Scientist: The target is an XdhC family protein from Chloroflexota, possibly just one domain of it, and the binder is a 68-residue minibinder.

Target sequence: MSEFLQVTQAAIEEIEAGRTACLATVVRARGSAPRHLGARMLVLGSGDIRGTIGGGTLEHRVIEDALKLLSNGNKELKNYVFDPNGRSGSVGLCGGAVDILMEVLRPNPTLLIVGAGHIAKPLAKIAAILEMRVVVIDDRNDWANSDRFPDADSIYIVDYEEASETLGPIPESINSSTYVVITTWGYDLPALEQALAANPAFISLVASPSKARELFRRLIENDVEPATLRQVYTPAGLDIGAESPAEVALSILAEIIGVQRGASGIALREQRGEMLKQLLK

Starting binder: MDRPVTREERKAIFHEWREIADPFPPSLYPVFDELQEAIRRAETLEEALAALREAEREAARLERERAR

Predicted starting complex, target first:
Amino acid sequence: MSEFLQVTQAAIEEIEAGRTACLATVVRARGSAPRHLGARMLVLGSGDIRGTIGGGTLEHRVIEDALKLLSNGNKELKNYVFDPNGRSGSVGLCGGAVDILMEVLRPNPTLLIVGAGHIAKPLAKIAAILEMRVVVIDDRNDWANSDRFPDADSIYIVDYEEASETLGPIPESINSSTYVVITTWGYDLPALEQALAANPAFISLVASPSKARELFRRLIENDVEPATLRQVYTPAGLDIGAESPAEVALSILAEIIGVQRGASGIALREQRGEMLKQLLK
Amino acid sequence: MDRPVTREERKAIFHEWREIADPFPPSLYPVFDELQEAIRRAETLEEALAALREAEREAARLERERAR
């Protein structure tokens, strides 16, 4: 397997394992630079590498820069100069420079849908179009199955006992790339308990205001800090006047995108349409 | 006449209630929320079935209002 294919396979493996990595590619080489155009190196969160871009001081400098970039999640094109005076980017060879494109590769976010009812179906379909990994949970196998959720990456049946309000452990790893939507009719409380304990990227609860208030009261009585409940988005979704299950699902995923991107959710016409408004009065 | 509701009966009644309530938008959830608790707390089969029948009546009423 060529070095190019080995680096590409390693990148895919990291992303599929839910980990972030930075791909460094030589996109320009000038003078007596030690590596050729197209050389690639994958930098893992640990600082370990796969592949090479020439070794030595260049690689150490690029690894440091890639690790910094991993915390911000962006792309960067950076020039490294082989300067005898030891300036930034110097790798100790006579005159030359390389331009390195660094790209952070992130796993697709996971949408964990707890409750396989009428809202869950369009939620899974839309999330799949958005290239999210889709996981569906319910206690009923005639609801949570591949016929109803052909776009789900995983479907789990989790036992729920109504009298004790006990939910079996959700078999999906919930982490900082997981967006949880709770849309059950019976087990909101134990689902919230498991989600809050795992500290996901996002929690949405589809419930009436009075039900949400009662659930929050019970969580506080169980020694959950009120501050951690602020991460729970309820009522769920952006206010688009949603009524149908599909409209509700759309409003929730729009909210998720907005949270993911740090966006306001305010219509662009209100936010950026000022030039036209002034022209038209 | 009214016998204790079994675990299996309560589960089946609860599943029926969820299917009745599930198609409605979240703005209408309060209509069904108290009935959920009534099913959970029911000690007799008649009490659990009464809550289910009330959910059916409320769903029918709401469907008629939405059809207008």
């Amino acid at each position: 397997m060529s070095e190019f294919l080995q680096v590409t396979q390693a990148a895919i493996e990291e992303i599929e394992a839910g980990r972030t990595a930075c791909l460094a590619t030589v996109v320009r080489a000038r003078g007596s630079a030690p590596r050729h155009l197209g050389a690639r190196m994958l930098v893992l969160g640990s600082g370990d590498i796969r592949g090479t871009i020439g070794g030595g001081t260049l690689e150490h400098r690029v690894i440091e820069d890639a690790l910094k970039l991993l915390s911000n999640g962006n792309k960067e094109l950076k020039n490294y100069v082989f300067d005898p005076n030891g300036r930034s980017g110097s790798v100790g060879l006579c005159g030359g420079a390389v331009d390195i494109l660094m790209e952070v590769l992130r796993p697709n976010p996971t949408l964990l849908i707890v409750g396989a009812g009428h809202i869950a179906k369009p939620l899974a379909k839309i999330a799949a179009i958005l290239e999210m990994r889709v996981v569906v949970i319910d206690d009923r196998n005639d609801w949570a199955n591949s016929d109803r959720f052909p776009d789900a990456d995983s479907i789990y049946i989790v036992d729920y006992e109504e009298a004790s309000e006990t939910l079996g452990p959700i078999p999906e790893s919930i982490n900082s790339s997981t967006y949880v939507v709770i849309t059950t009719w019976g087990y909101d409380l134990p689902a919230l308990e498991q989600a809050l304990a795992a500290n996901p990227a996002f929690i949405s609860l589809v419930a009436s205001p009075s039900k949400a208030r009662e659930l929050f009261r019970r969580l506080i009585e169980n020694d959950v800090e009120p501050a951690t409940l602020r991460q729970v988005y309820t009522p769920a979704g952006l206010d688009i006047g949603a009524e149908s299950p599909a409209e509700v699902a759309l409003s929730i995923l729009a909210e998720i995108i907005g949270v993911q991107r740090g966006a306001s959710g305010i219509a662009l016409r209100e936010q950026r349409g000022e030039m036209l408004k002034q022209l038209l009065k | 006449m009214d016998r204790p509701v079994t675990r299996e009966e309560r589960k089946a009644i609860f599943h029926e209630w969820r299917e009745i309530a599930d198609p409605f938008p979240p703005s209408l959830y309060p209509v069904f929320d108290e009935l959920q608790e009534a099913i959970r707390r029911a000690e007799t089969l008649e009490e659990a079935l009464a809550a289910l029948r009330e959910a059916e009546r409320e769903a029918a009423r709401l469907e008629r209002e939405r059809a207008r």

What is the site like?

Colleague: It is mostly loops. The target's W185 lies against the binder's first two helices, with H118 and S208 offering hydrogen bonds and D138, D139, E161, E162 and E165 supplying negative charge. All structures and binding outcomes here are computed, and none of these binders has been made or assayed.

Scientist: What happens with H15R and P25K?

Colleague: The mutant is less likely to bind, by the model, so the starting design stays. Binder H15 in helix 1 rests on target R140, and loop residue P25 on target E243. The mutant has no reliable placement, and neither mutation can be singled out.

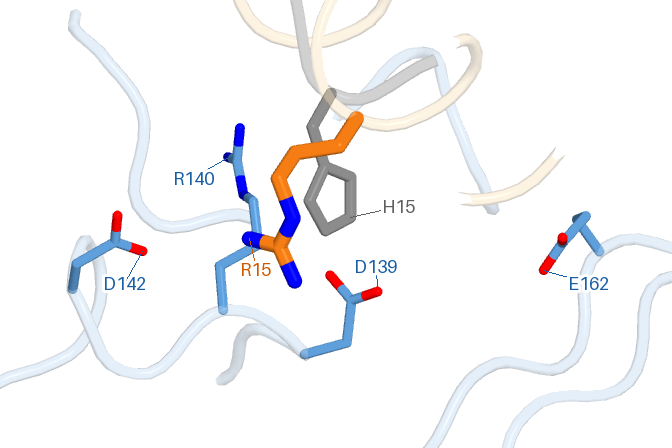
H15R near target D139, R140, D142 and E162, with the old side chain gray, the new one orange and target residues blue. Here and below, any dashes link polar atoms that lie close in one sampled model; the text goes by what most predictions agree on, which may be fewer bonds.

Scientist: And E19D with A48I?

Colleague: Predicted binding is again less likely, and both are dropped. Binder E19 hydrogen-bonds to target W143 and lies against it, which a shorter aspartate might not manage. A48, in helix 3, has no consistent target contact. With the mutant's pose uncertain, the cause stays open.

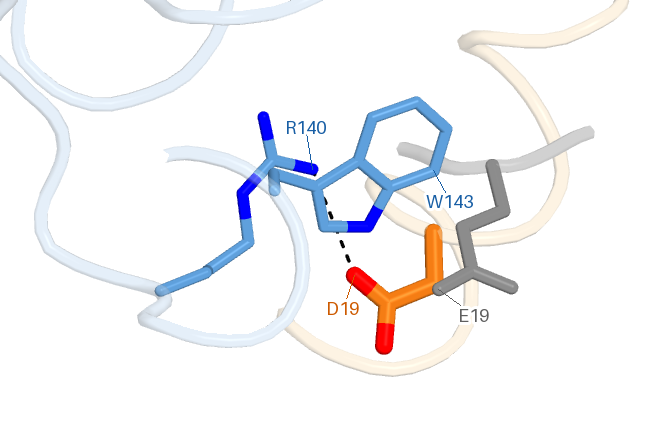
E19D beside target R140 and W143.

Scientist: How about R18D and D22L?

Colleague: The model makes this mutant far less likely to bind. Binder R18 forms salt bridges with target D138 and D139, while D22 hydrogen-bonds to target H118 and W185. No dependable pose emerges, plausibly because aspartate faces like charges and leucine's side chain cannot hydrogen-bond.

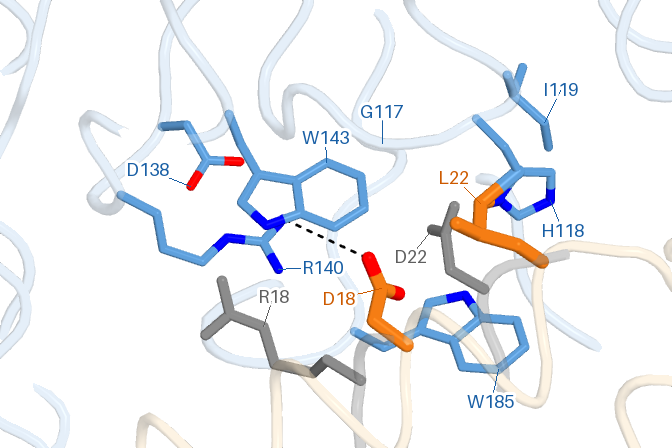
R18D and D22L among target H118, D138, R140 and W185.

Scientist: What do F14R and E19Q do?

Colleague: They make binding far less likely, by the model. Binder F14 in helix 1 sits against target E162 and G186. Arginine might seem suited to that glutamate, and glutamine could still hydrogen-bond to target W143, but the complex is too uncertain to explain the loss.

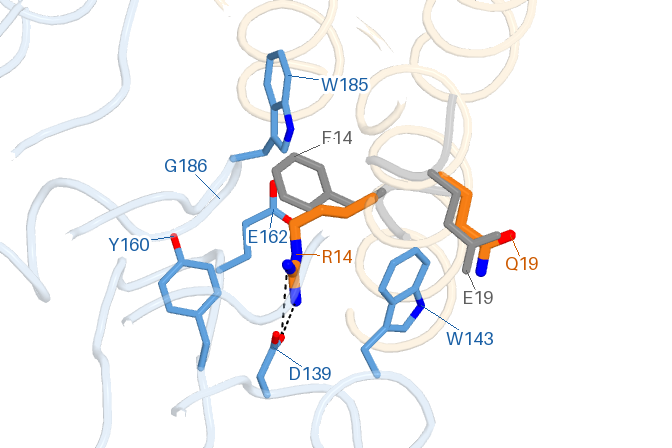
F14R and E19Q near target W143, E162, W185 and G186.

Scientist: What about K11F with H15Q?

Colleague: This mutant is also predicted to be far less likely to bind. It removes a positive charge beside target E162 and the ring that touches target R140. Either could matter, and there is no trustworthy pose to consult.

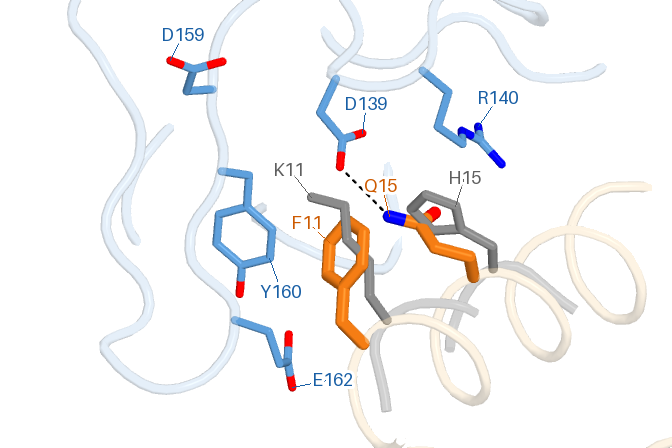
K11F and H15Q near target D139, R140 and E162.

Scientist: And F14H alone?

Colleague: It is about as likely to bind, by the model, so the starting design remains the best design so far. Histidine keeps the contact with target E162 but loses G186, and binder R40 loses its salt bridge to target E165. Position 14 apparently tolerates a more polar side chain.

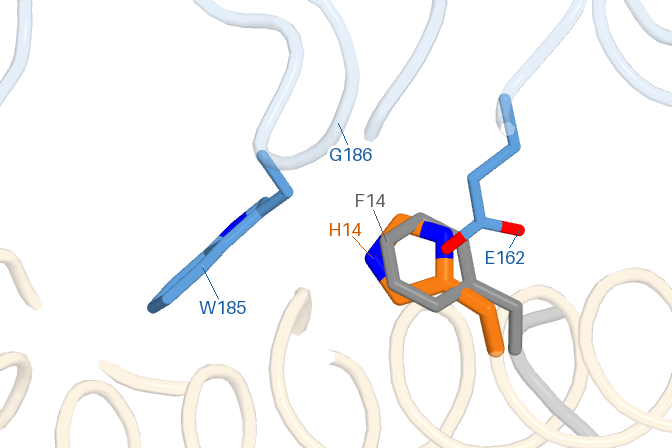
F14H beside target E162, W185 and G186.

Scientist: How do W17F and Q36F fare?

Colleague: The mutant is more likely to bind, by the model, and becomes the best design so far. Binder F17 still meets target W185. In helix 2, F36 trades glutamine's hydrogen bonds to target K211 and the W185 backbone for packing against W185 and G186.

Binder R18 also gains a hydrogen bond to that backbone, and P26 reaches target I119, while D22 stops packing against W185. Nonpolar contact around the tryptophan may help, but the credit belongs to the pair.

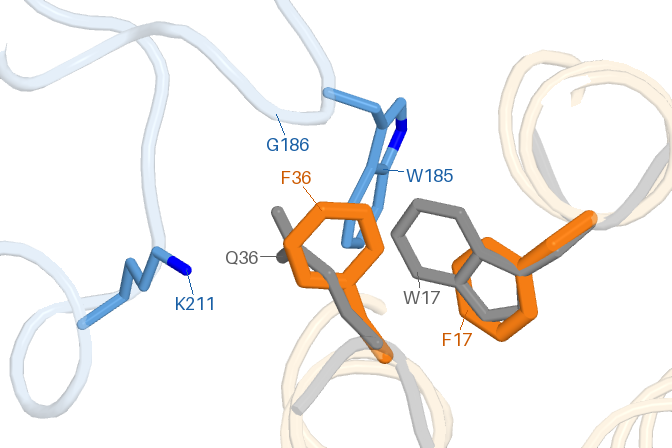
W17F and Q36F around target W185, G186 and K211.

Scientist: What does R18Y do to that design?

Colleague: It leaves the mutant far less likely to bind in the prediction, so arginine stays. No convincing pose remains. Tyrosine could lie against target W185 but cannot form salt bridges with D138 and D139, which suggests that the charge matters.

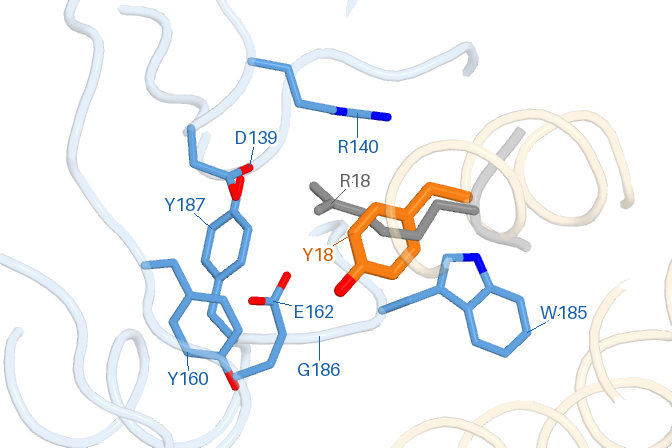
R18Y near target D139, R140, W185 and Y187.

Scientist: And F36A?

Colleague: Binding becomes more likely, by the model, and this is now the best design so far. Alanine still touches target W185, though no longer G186. Binder F14 gains contacts with both, and R40 with target E162. Binder R18 loses its bond to the W185 backbone, and Y29 its contact with target A207. Perhaps the smaller side chain lets its neighbors settle better.

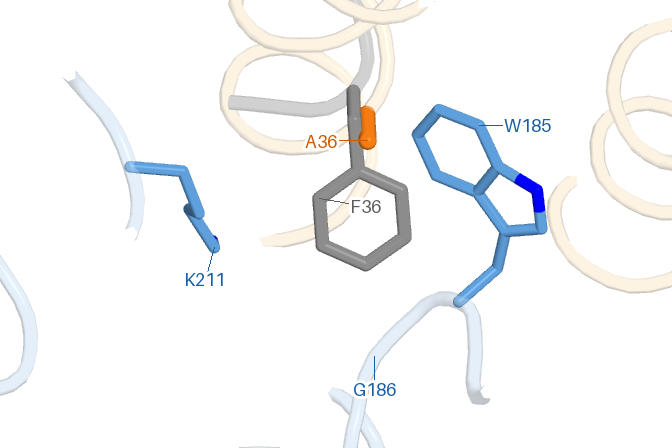
F36A beside target W185, G186 and K211.

Scientist: What comes of R18F with E19G?

Colleague: The model rates that mutant far less likely to bind, and it is set aside. It cannot be placed with confidence. Phenylalanine lacks the charge for target D138 and D139, while glycine removes the side chain meeting target W143 and may loosen helix 1.

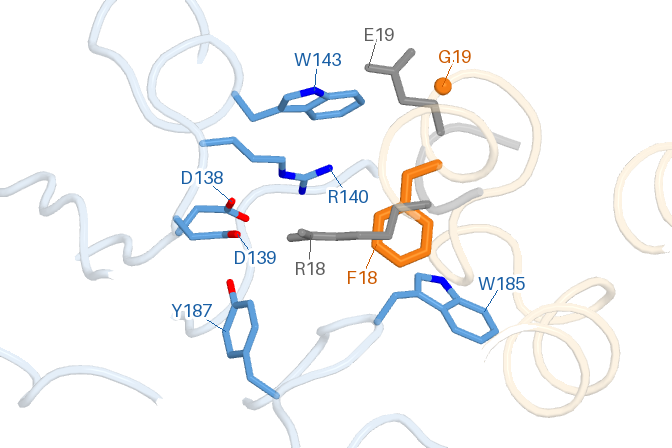
R18F and E19G near target D138, D139, W143 and W185, with the mutant overlaid on the earlier design's pose.

Scientist: How about F14N and E19R?

Colleague: This mutant is more likely to bind, by the model, and takes over as the best design so far. Binder N14 gives up contact with target W185 and G186 but hydrogen-bonds to E162. R19 lies against target W143 without glutamate's hydrogen bond, and H15 gains one to target D139. An amide donor and a positive charge plausibly suit this acidic surface, though their shares cannot be separated.

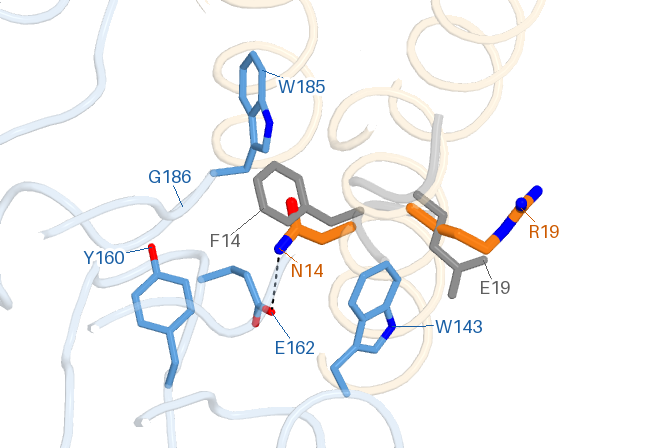
F14N and E19R near target W143, E162, W185 and G186.

Scientist: What happens with D33L?

Colleague: By the model, binding is far less likely, so aspartate stays. Binder D33 in helix 2 hydrogen-bonds to target S208. Leucine cannot, and the pose becomes unreliable, so this polar contact looks important.

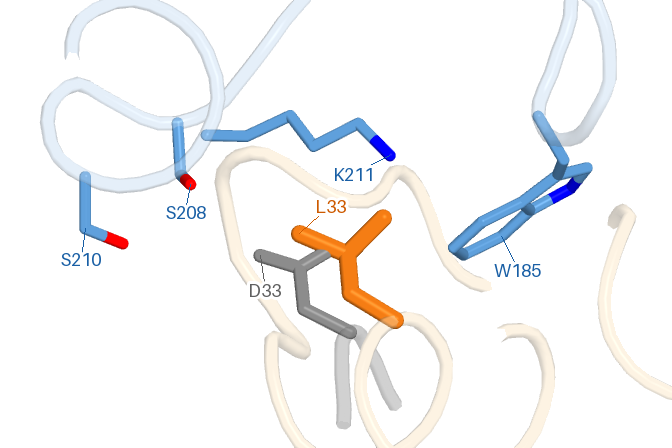
D33L near target S208, S210 and K211.

Scientist: And H15R together with A36F?

Colleague: The predicted likelihood of binding is about the same, and neither is kept. Binder R15 makes a salt bridge and a backbone hydrogen bond with target D139, still touching R140. F36 contacts target W185 as alanine does. Binder D22 picks up target W143, but N14 loses its hydrogen bond to target E162, so gains and losses may cancel.

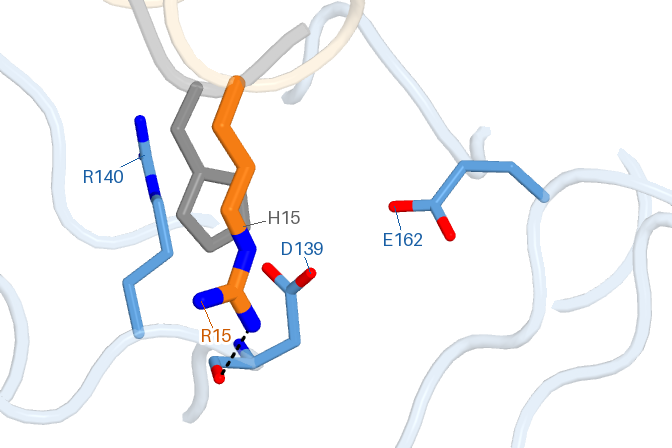
H15R beside target D139, R140 and E162.

Scientist: What about R18L and R19K?

Colleague: The mutant is less likely to bind, by the model. Binder L18 keeps the packing against target R140 and W185 but loses both salt bridges, and K19 only grazes target W143. Binder A36 also loses contact with target W185. A new salt bridge from binder K11 to target D139 apparently does not compensate.

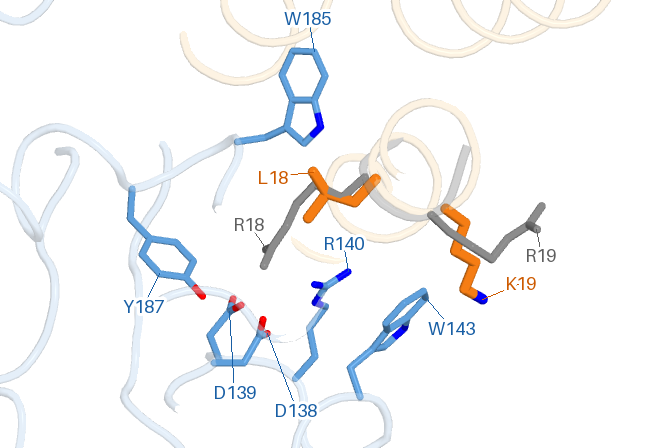
R18L and R19K near target D138, D139, W143 and W185.

Scientist: And N14Y with F17V?

Colleague: That mutant is far less likely to bind, according to the model. Tyrosine replaces the small amide bonded to target E162, and valine removes a ring from target W185. Either might hurt, but no clear pose is available to tell.

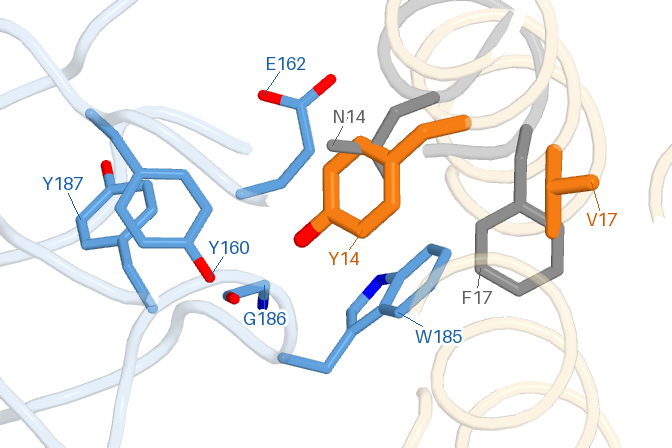
N14Y and F17V near target E162, W185 and G186.

Scientist: Which design comes out best overall?

Colleague: The one carrying F14N, W17F, E19R and Q36A. The model gives it a confident interface and makes it far more likely to bind than the starting design.

Final binder: MDRPVTREERKAINHEFRRIADPFPPSLYPVFDELAEAIRRAETLEEALAALREAEREAARLERERAR

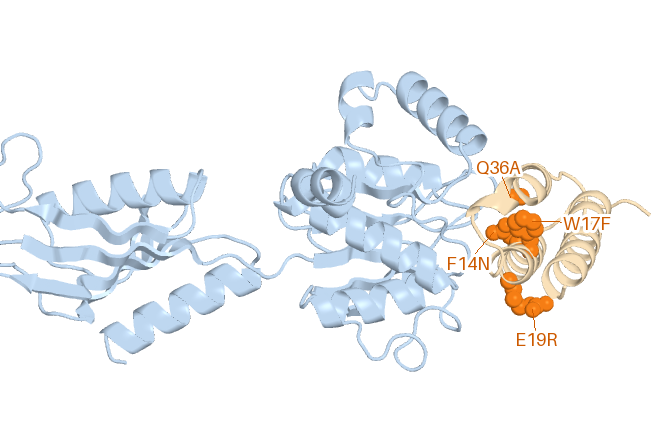
The final complex, with the target pale blue, the binder pale orange and side chains that differ from the start as orange spheres.

Scientist: So what does this target want from a binder?

Colleague: The predictions favor nonpolar side chains around its W185, supplied by binder F17, A21, Y29, F32 and A36, with alanine preferred to phenylalanine when position 36 alone changes. They also favor arginine at binder 18 against target D138 and D139, and aspartate at binder 33 for target S208. Binder D22 holds target H118, though it is never changed alone.

Binder R7, K11 and R40 pair with the target's E161, E162 and E165. Binder N14 at target E162 and R19 at target W143 are favored as a pair.

The clearest things to avoid are losing the positive charge at 18, since every mutant that does so is predicted to fare worse, and putting leucine in place of the hydrogen-bonding aspartate at 33.